Q: What is the target, and where is the site?

A: It is UniProt B3QQE0, by its sequence an enzyme of the IspH family. The site consists mostly of loops and helices. All structures and binding effects here are computed, not measured.

Q: The target sequence is: MKINLDRTSSGFCIGVQGTIHVAEEKLNQSGELYCLGDVVHNEVEVKRLEALGMETIDIPAFEELRDAEVLIRAHGEPPSTYETARRNNLAITDTTCPVVAKLQKTAKMLHQLGYQVIIYGKKIHPEVIGINGQCNDEGVVIKHPDLSDEAEIAPLDLGRKTALISQTTMDVPGFYELKKNLEKLFAEHGHRNPGTKSGEWMAVRDIDITSEKTGGRAMPELVYKDTICRQVSSRNGKLRDFALANDCIVFAAGRKSSNGQVLYSICKDANPHSYFIEDVDEIQPEWFVGENGKPVESVGICGATSTPMWLLEKVANYIGKTFGDDSGNPDA

The starting binder, a nanobody, is: EVQLVESGGGVVQPGRSLRLSCAASGFTFDDYAMHWVRQAPGKGLEWIGNIYYSGSTFYNPSLKSLVTISRDDSTNTLYLQMNSLRAEDTAIYYCARGLYEWDSFDYWGKGTLVTVSS

Folding the sequences together gives this model.
């Protein structure tokens, strides 16, 4: 029985994995680390890091903190957070995800070029607070793509050159619905990019923004950049392929994990011999017996974006030790 | 206090349709993705699908031809339309609030029982 561990499509994204690694290194060095907000959306992992000496703090506690080390988590912080840290003599370990950091830079540069920045996102979300902080809090945040919320659109200046970007975790269909509705709204106000029949906005890339040109010409009045991160959504296809490649699947996640439930449904659809566990004590020996009474030839082990890799490794070792060591990886 | 109250369950004949409702209170409803989850007798939880605050929906691939999720943000109500019901659809149906788009469910309703029986 061969045991295959999905190291590429399971577990935390690269940004969150990097944050955890940095936190572990700091805790191993000093035994103390403050984290502004929950480091990761996994209570087991947070508790593990707290046992190593991490303390999770909120904004009020951060504002009172002096002469300490604080970790900035993957979704980043506005400039005012870094200013408070400097004032309070705090050592910042900044693990802002590279995708979020790039988006913050994009928002800042668009604002400096004189664009009215529209942010597709939730106004109270920490990522959006950080992005809008780069725009001196002058960004227009819209979460309803149909423009049905008058309070959201009231700040819009329809005659101003304008750029649309998104919080990295928003849905793609909503972003493009918003883009089309904004194109219509601006066109009805008489504002269109020169040479467009339908009033379409131009897609721009980071290189266009930094050069202030598209195709050797100045950037047009109305632009957008699809800043939605697809690292998580690209996992669906890879996970499906993994599930198809194995005789049975053991999927590890918390039952209350929304991503866990979504991703498990993809596994189960691809391979009906998929089984959900929270930990090794839920594993049943009959899962590894084929219809002919022989052991299955392969077992795939995977999990959600919130499932730590050490848990998946624990599951692999347990199955190898307990049910079929001649077909699996050796005990570590 | 966050509350999620499911209604619309009951006994229904095979082949019929049923619409469930979830009344939400105690939070800003249109800031959250909302989910439907069910549990058949003696079985584990089965995710049915979700709906984002944008109106975008995602479904369990095994169920997507049978269900439709919608929301009415003006009445703080989540809906589940189920069609062509079968005995295996007998379950307790829960609505749940998603904490962030890709995080955990932080609040659940008490559920509403649907029994598909002739």
């Amino acid at each position: 029985m061969k045991i295959n561990l999905d190291r590429t499509s399971s577990g935390f994204c690269i940004g969150v994995q990097g944050t955890i690694h940095v936190a572990e290194e700091k805790l191993n060095q000093s035994g103390e680390l403050y984290c502004l907000g929950d480091v990761v959306h996994n209570e087991v992992e947070v508790k593990r890091l707290e046992a190593l000496g991490m303390e999770t703090i909120d904004i009020p506690a951060f504002e009172e903190l002096r002469d300490a080390e604080v970790l900035i988590r993957a979704h980043g912080e506005p400039p005012s957070t870094y200013e408070t840290a400097r004032r309070n003599n705090l050592a910042i370990t900044d693990t802002t995800c590279p995708v979020v950091a790039k988006l913050q830079k994009t928002a800042k540069m668009l604002h400096q070029l004189g664009y009215q920045v529209i942010i597709y996102g939730k106004k109270i979300h920490p990522e959006v607070i950080g992005i809008n902080g780069q725009c001196n809090d002058e960004g227009v945040v819209i979460k309803h793509p149909d423009l049905s919320d008058e309070a959201e659109i009231a700040p819009l200046d329809l005659g101003r050159k304008t750029a649309l970007i998104s919080q990295t975790t928003m849905d793609v269909p909503g972003f493009y619905e918003l883009k089309k509705n904004l194109e219509k709204l601006f066109a009805e106000h008489g504002h269109r990019n020169p040479g467009t029949k339908s009033g379409e906005w131009m897609a721009v890339r980071d290189i266009d923004i930094t050069s202030e040109k598209t195709g050797g010409r100045a950037m047009p009045e109305l632009v957008y950049k699809d800043t939605i991160c697809r690292q998580v959504s690209s996992r669906n296809g890879k996970l499906r392929d993994f599930a198809l490649a194995n005789d049975c699947i053991v999927f590890a996640a918390g039952r209350k994990s929304s991503n866990g439930q979504v991703l498990y449904s993809i596994c189960k659809d691809a391979n009906p011999h998929s089984y959900f566990i929270e930990d090794v004590d839920e594993i049943q020996p009959e899962w590894f017996v084929g219809e002919n009474g022989k052991p299955v030839e392969s077992v795939g082990i995977c999990g959600a974006t919130s499932t730590p890799m050490w848990l998946l490794e624990k599951v692999a070792n347990y199955i190898g030790k307990t049910f079929g060591d001649d077909s699996g990886n050796p005990d570590a | 206090e966050v509350q999620l109250v499911e209604s619309g369950g009951g006994v229904v004949q095979p082949g019929r349709s049923l619409r469930l409702s979830c009344a939400a209170s105690g939070f800003t409803f249109d800031d959250y993705a909302m989910h439907w989850v069910r549990q058949a007798p003696g079985k584990g939880l089965e995710w049915i699908g979700n709906i984002y605050y944008s109106g975008s929906t995602f479904y369990n691939p095994s169920l997507k031809s049978l269900v439709t999720i919608s929301r009415d943000d003006s009445t703080n109500t989540l809906y589940l339309q189920m069609n062509s019901l079968r005995a295996e659809d007998t379950a307790i149906y829960y609505c749940a609030r998603g904490l962030y788009e890709w995080d955990s469910f932080d609040y659940w309703g008490k559920g509403t029982l649907v029994t598909v029986s002739s």

Numbering runs sequentially along each chain, with no antibody scheme. What do the binder swaps Tyr53Trp, Ser56Arg and Trp102Gly do?

A: The start has no reliable pose, so these CDR2 and CDR3 residues have no assignable contacts. The predicted effect is neutral: the candidate is just as poorly placed, and the start remains the running best.

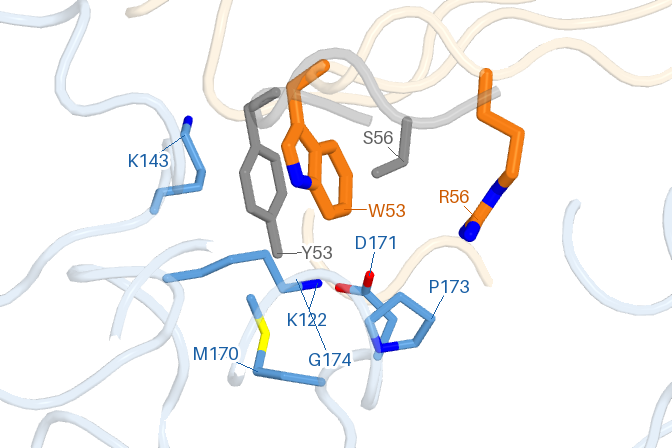
Tyr53Trp and Ser56Arg, old side chains gray and new ones orange, with target residues including Lys122, Met170 and Asp171 in blue. Throughout, dashed lines are the polar contacts of just the one model drawn; the text goes by what most predictions agree on, which may be fewer bonds.

Q: What about Asp31Glu in CDR1, with Asp103Leu and Phe105Asp in CDR3?

A: Again, the old residues have no dependable partners. Predicted binding is unchanged and no settled pose emerges, so the swaps are dropped.

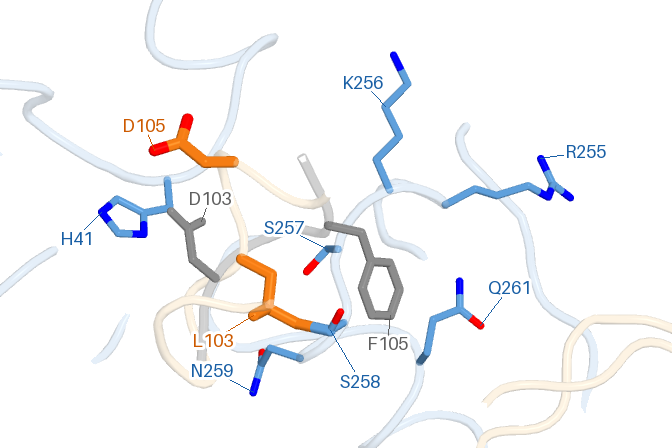
Asp103Leu and Phe105Asp with target His41, Lys256 and Ser258.

Q: And Leu99Tyr alone?

A: Leu99, in CDR3, likewise has no defined contacts. This candidate is expected to bind no better than the start, which stays. Its placement is still uncertain.

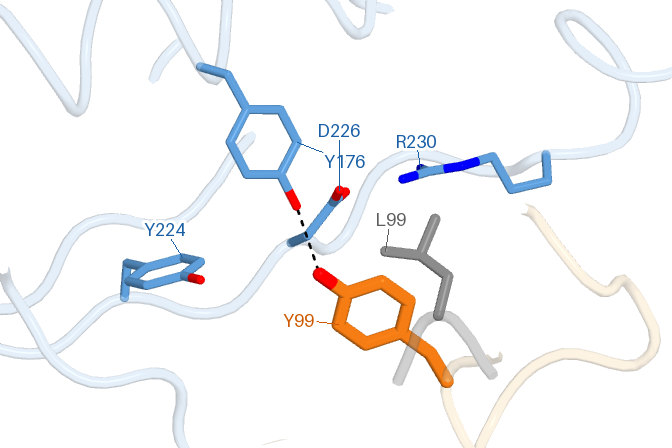
Leu99Tyr with target Tyr176, Tyr224 and Arg230, the old binder overlaid on the new pose.

Q: What happens with Tyr53Trp, Gly98Val and Tyr100Phe?

A: None of the old residues has a trustworthy contact. The predicted effect is strongly positive, making this the running best. Trp53 lies against target Lys122, Lys143 and Met170, Phe100 against Lys122, Ile124 and His125, and Val98 grazes Ser258. Hydrophobic rings plausibly suit methionine, isoleucine and the carbon stems of lysines. No swap earns sole credit, and Trp53 did not help in its earlier combination.

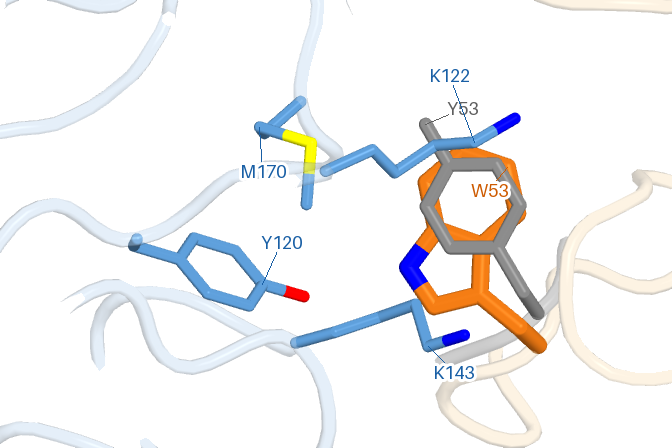
Tyr53Trp with target Tyr120, Lys122, Lys143 and Met170.

Q: How about Phe100Gln, Glu101Leu and Trp102Tyr in CDR3?

A: Phe100 covers the target's Ile124 patch, Glu101 hydrogen-bonds to Thr169, and Trp102 rests on His41 and His75. The candidate is expected to be a weaker binder and is set aside. Gln100 only brushes the patch, Leu101 makes a backbone hydrogen bond to target His41, and Tyr102 bonds to Asp38. Binder Asp30 also loses its salt bridge to Lys143. Reduced packing and lost polar contacts may both contribute.

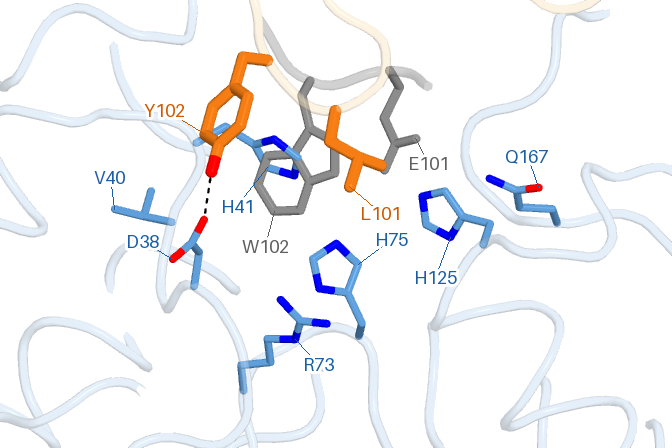
Trp102Tyr and Glu101Leu with target Asp38, His41, Arg73 and His75.

Q: And Leu99Tyr, Phe100Leu and Trp102Gly?

A: Leu99 has no steady partner, while Phe100 and Trp102 pack as just described. The predicted effect is positive, and all three carry forward. Tyr99 meets target Ile124 and makes a backbone hydrogen bond to Lys122, Leu100 sits on His125, and Gly102 skims His41 and Ser258. Binder Asp103 gains a backbone hydrogen bond to Ser258, perhaps because glycine lets the loop settle closer.

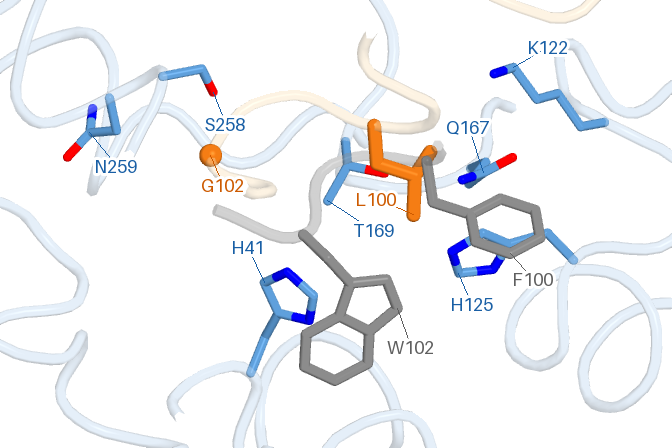
Phe100Leu and Trp102Gly with target His41, His125 and Ser258.

Q: What do Ala33Asp, Tyr99Glu and Ser104Glu do?

A: Ala33, in CDR1, has no stable contact, Tyr99 holds target Lys122 and Ile124, and Ser104, in CDR3, grazes Lys256 and Ser258. Expected binding is about the same, so the running best stands. Glu99 gives up tyrosine's contacts, Asp33 brushes target Lys122, and Glu104 leans on Lys256. Gains and losses may cancel.

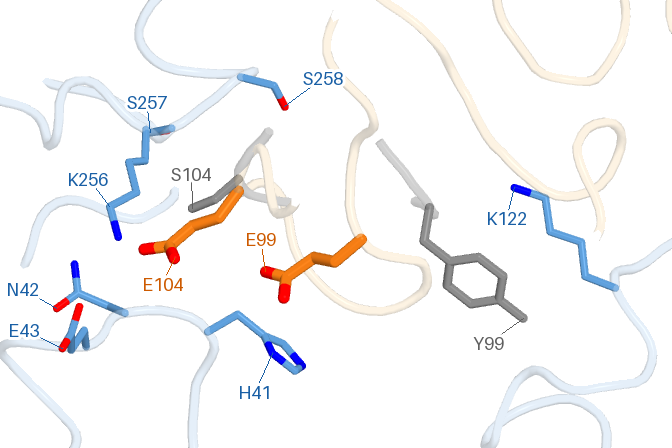
Ser104Glu and Tyr99Glu with target His41, Lys122 and Lys256.

Q: What about Ser56Phe with Asp103Lys?

A: Ser56 hydrogen-bonds to target Asp171, while Asp103 touches His41 and makes backbone hydrogen bonds with Ser258. A much weaker binder is expected, and neither swap is kept. No reliable pose survives. Bulk replacing a small hydroxyl side chain, the charge reversal, or both could be responsible.

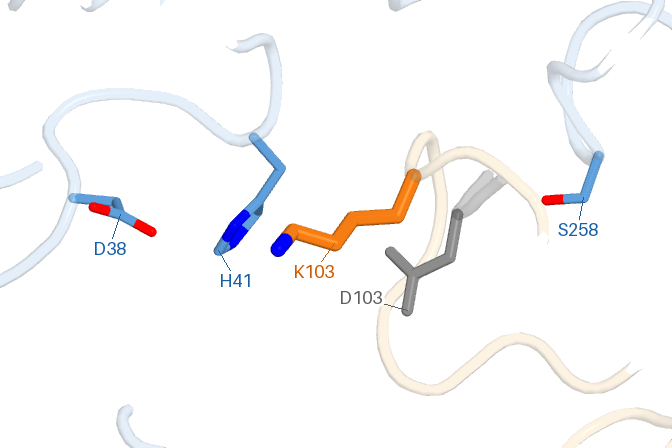
Asp103Lys with target Asp38, His41 and Ser258.

Q: And Tyr99Asp, Leu100Ile and Ser104Glu?

A: Tyr99 engages target Lys122 and Ile124, Leu100 meets His125, and Ser104 makes only glancing contact. The predicted effect is roughly neutral, so nothing carries forward. Asp99 finds no steady partner, but Ile100 takes over the contacts with target Lys122 and Ile124, which may compensate. Glu104 again lies against Lys256.

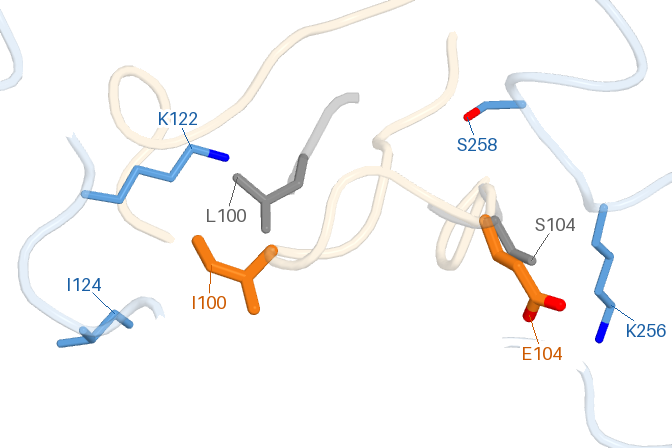
Leu100Ile and Ser104Glu with target Lys122, Ile124 and Lys256, the old binder overlaid on the new pose.

Q: What comes of Tyr52Arg, Tyr99His and Ser104Glu?

A: Tyr52, in CDR2, rests on target Asp171, and Tyr99 and Ser104 sit as before. This candidate is expected to be a stronger binder and becomes the running best. Arg52 still packs against Asp171, while His99 and Glu104 touch the target only lightly. Binder Trp47 gains target Ser265, and Phe58 gains Val262 and Ile266. Arginine may suit its acidic neighbor, though no salt bridge appears. Similar Trp47 and Phe58 gains occur in the neutral Tyr99Glu candidate, so the contacts do not fully explain the result.

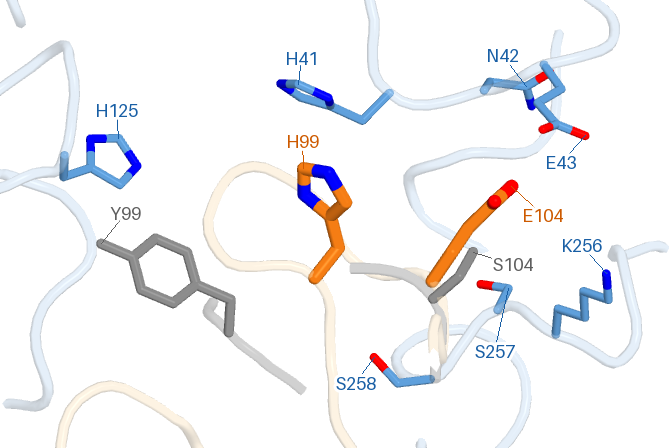
Ser104Glu and Tyr99His with target His41, Glu43, His125 and Lys256.

Q: How about Ala33Asp with the framework swap Ser62Lys?

A: Ala33 has no regular partner, and Ser62 hydrogen-bonds to target Asp269. Predicted binding hardly moves, and the running best stays. Neither new residue makes lasting contact, suggesting that the serine's bond is dispensable.

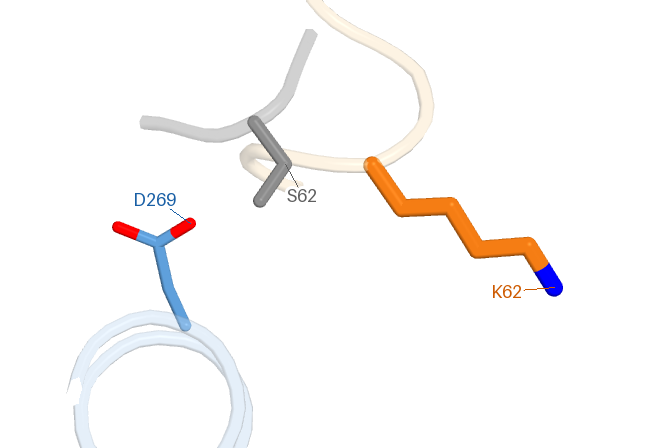
Ser62Lys with target Asp269.

Q: And Phe105Ser alone?

A: Phe105 lies across target Lys256, Ser257, Ser258 and Gln261, its backbone hydrogen-bonded to that of Lys256. The predicted effect is strongly negative, so phenylalanine stays. The candidate can no longer be placed reliably, probably because serine cannot replace the ring's broad packing surface.

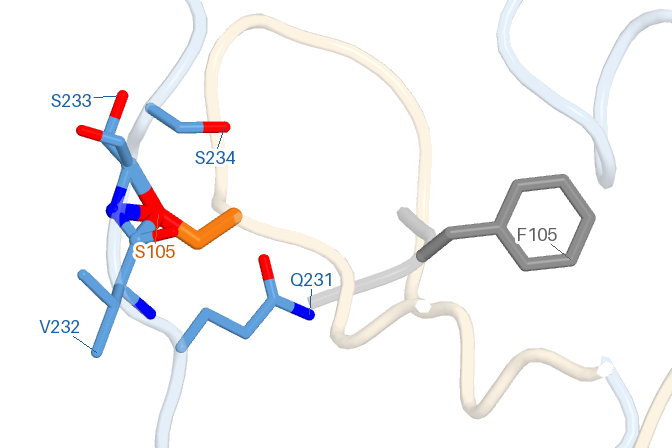
Phe105Ser with target Gln231 through Ser234, the old binder overlaid on the new pose.

Q: What does Glu104His do?

A: Glu104 skims target His41 through Glu43 and Lys256 through Ser258. The candidate is expected to bind about equally and is not adopted. Histidine's contacts are similarly light, which may explain why the negative charge matters little.

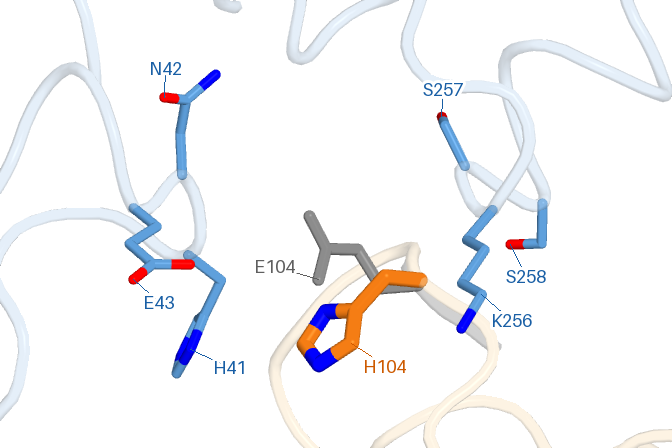
Glu104His with target His41, Glu43, Lys256 and Ser258.

Q: And Ala33Asp with Phe105Trp?

A: Ala33 still lacks a partner, and Phe105 covers the target's Lys256 loop. The predicted effect is about neutral, leaving the running best in place. Asp33 grazes target Lys122, while Trp105 keeps the backbone bond and the packing with Lys256, Ser258 and Gln261. Another aromatic ring can apparently do the same job.

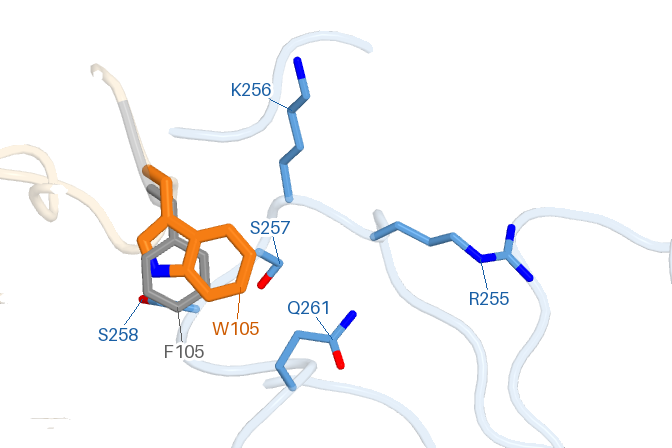
Phe105Trp with target Lys256, Ser258 and Gln261.

Q: Which candidate is best overall?

A: The one carrying Tyr52Arg, Tyr53Trp, Gly98Val, Leu99His, Tyr100Leu, Trp102Gly and Ser104Glu. It is expected to be a far stronger binder than the start, though its modelled interface is only moderately confident.

Its sequence is: EVQLVESGGGVVQPGRSLRLSCAASGFTFDDYAMHWVRQAPGKGLEWIGNIRWSGSTFYNPSLKSLVTISRDDSTNTLYLQMNSLRAEDTAIYYCARVHLEGDEFDYWGKGTLVTVSS

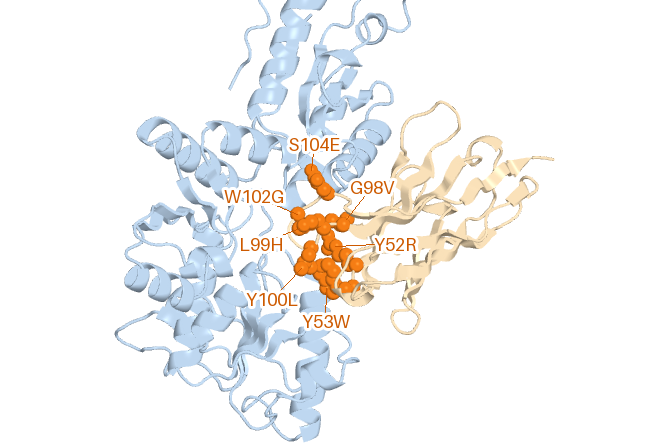
The whole complex, target pale blue and binder pale orange, with side chains that differ from the start as orange spheres.

Q: What does this target want from a binder?

A: The predictions most clearly favor an aromatic residue at binder position 105, against the target's Lys256 loop. From combined swaps, they also favor Trp53 against target Lys122, Lys143 and Met170, and a hydrophobic residue at 100 near Ile124 and His125, alongside Val98, Gly102 and Arg52.

Polar contacts surround this packing. Binder Asp30 and Asp31 form salt bridges with target Lys143, Glu101 pairs with Arg73, and Asp103 hydrogen-bonds to Ser257, Thr305 and Ser306. Binder Trp47, Phe58 and Pro61 cover the helix around target Ser265.

Binder positions 33, 62, 99 and 104 appear tolerant. The predictions argue against serine at 105 and, with the blame less certain, against pairing a bulky 56 with a positive 103, or combining a polar 100 with leucine at 101 and tyrosine at 102.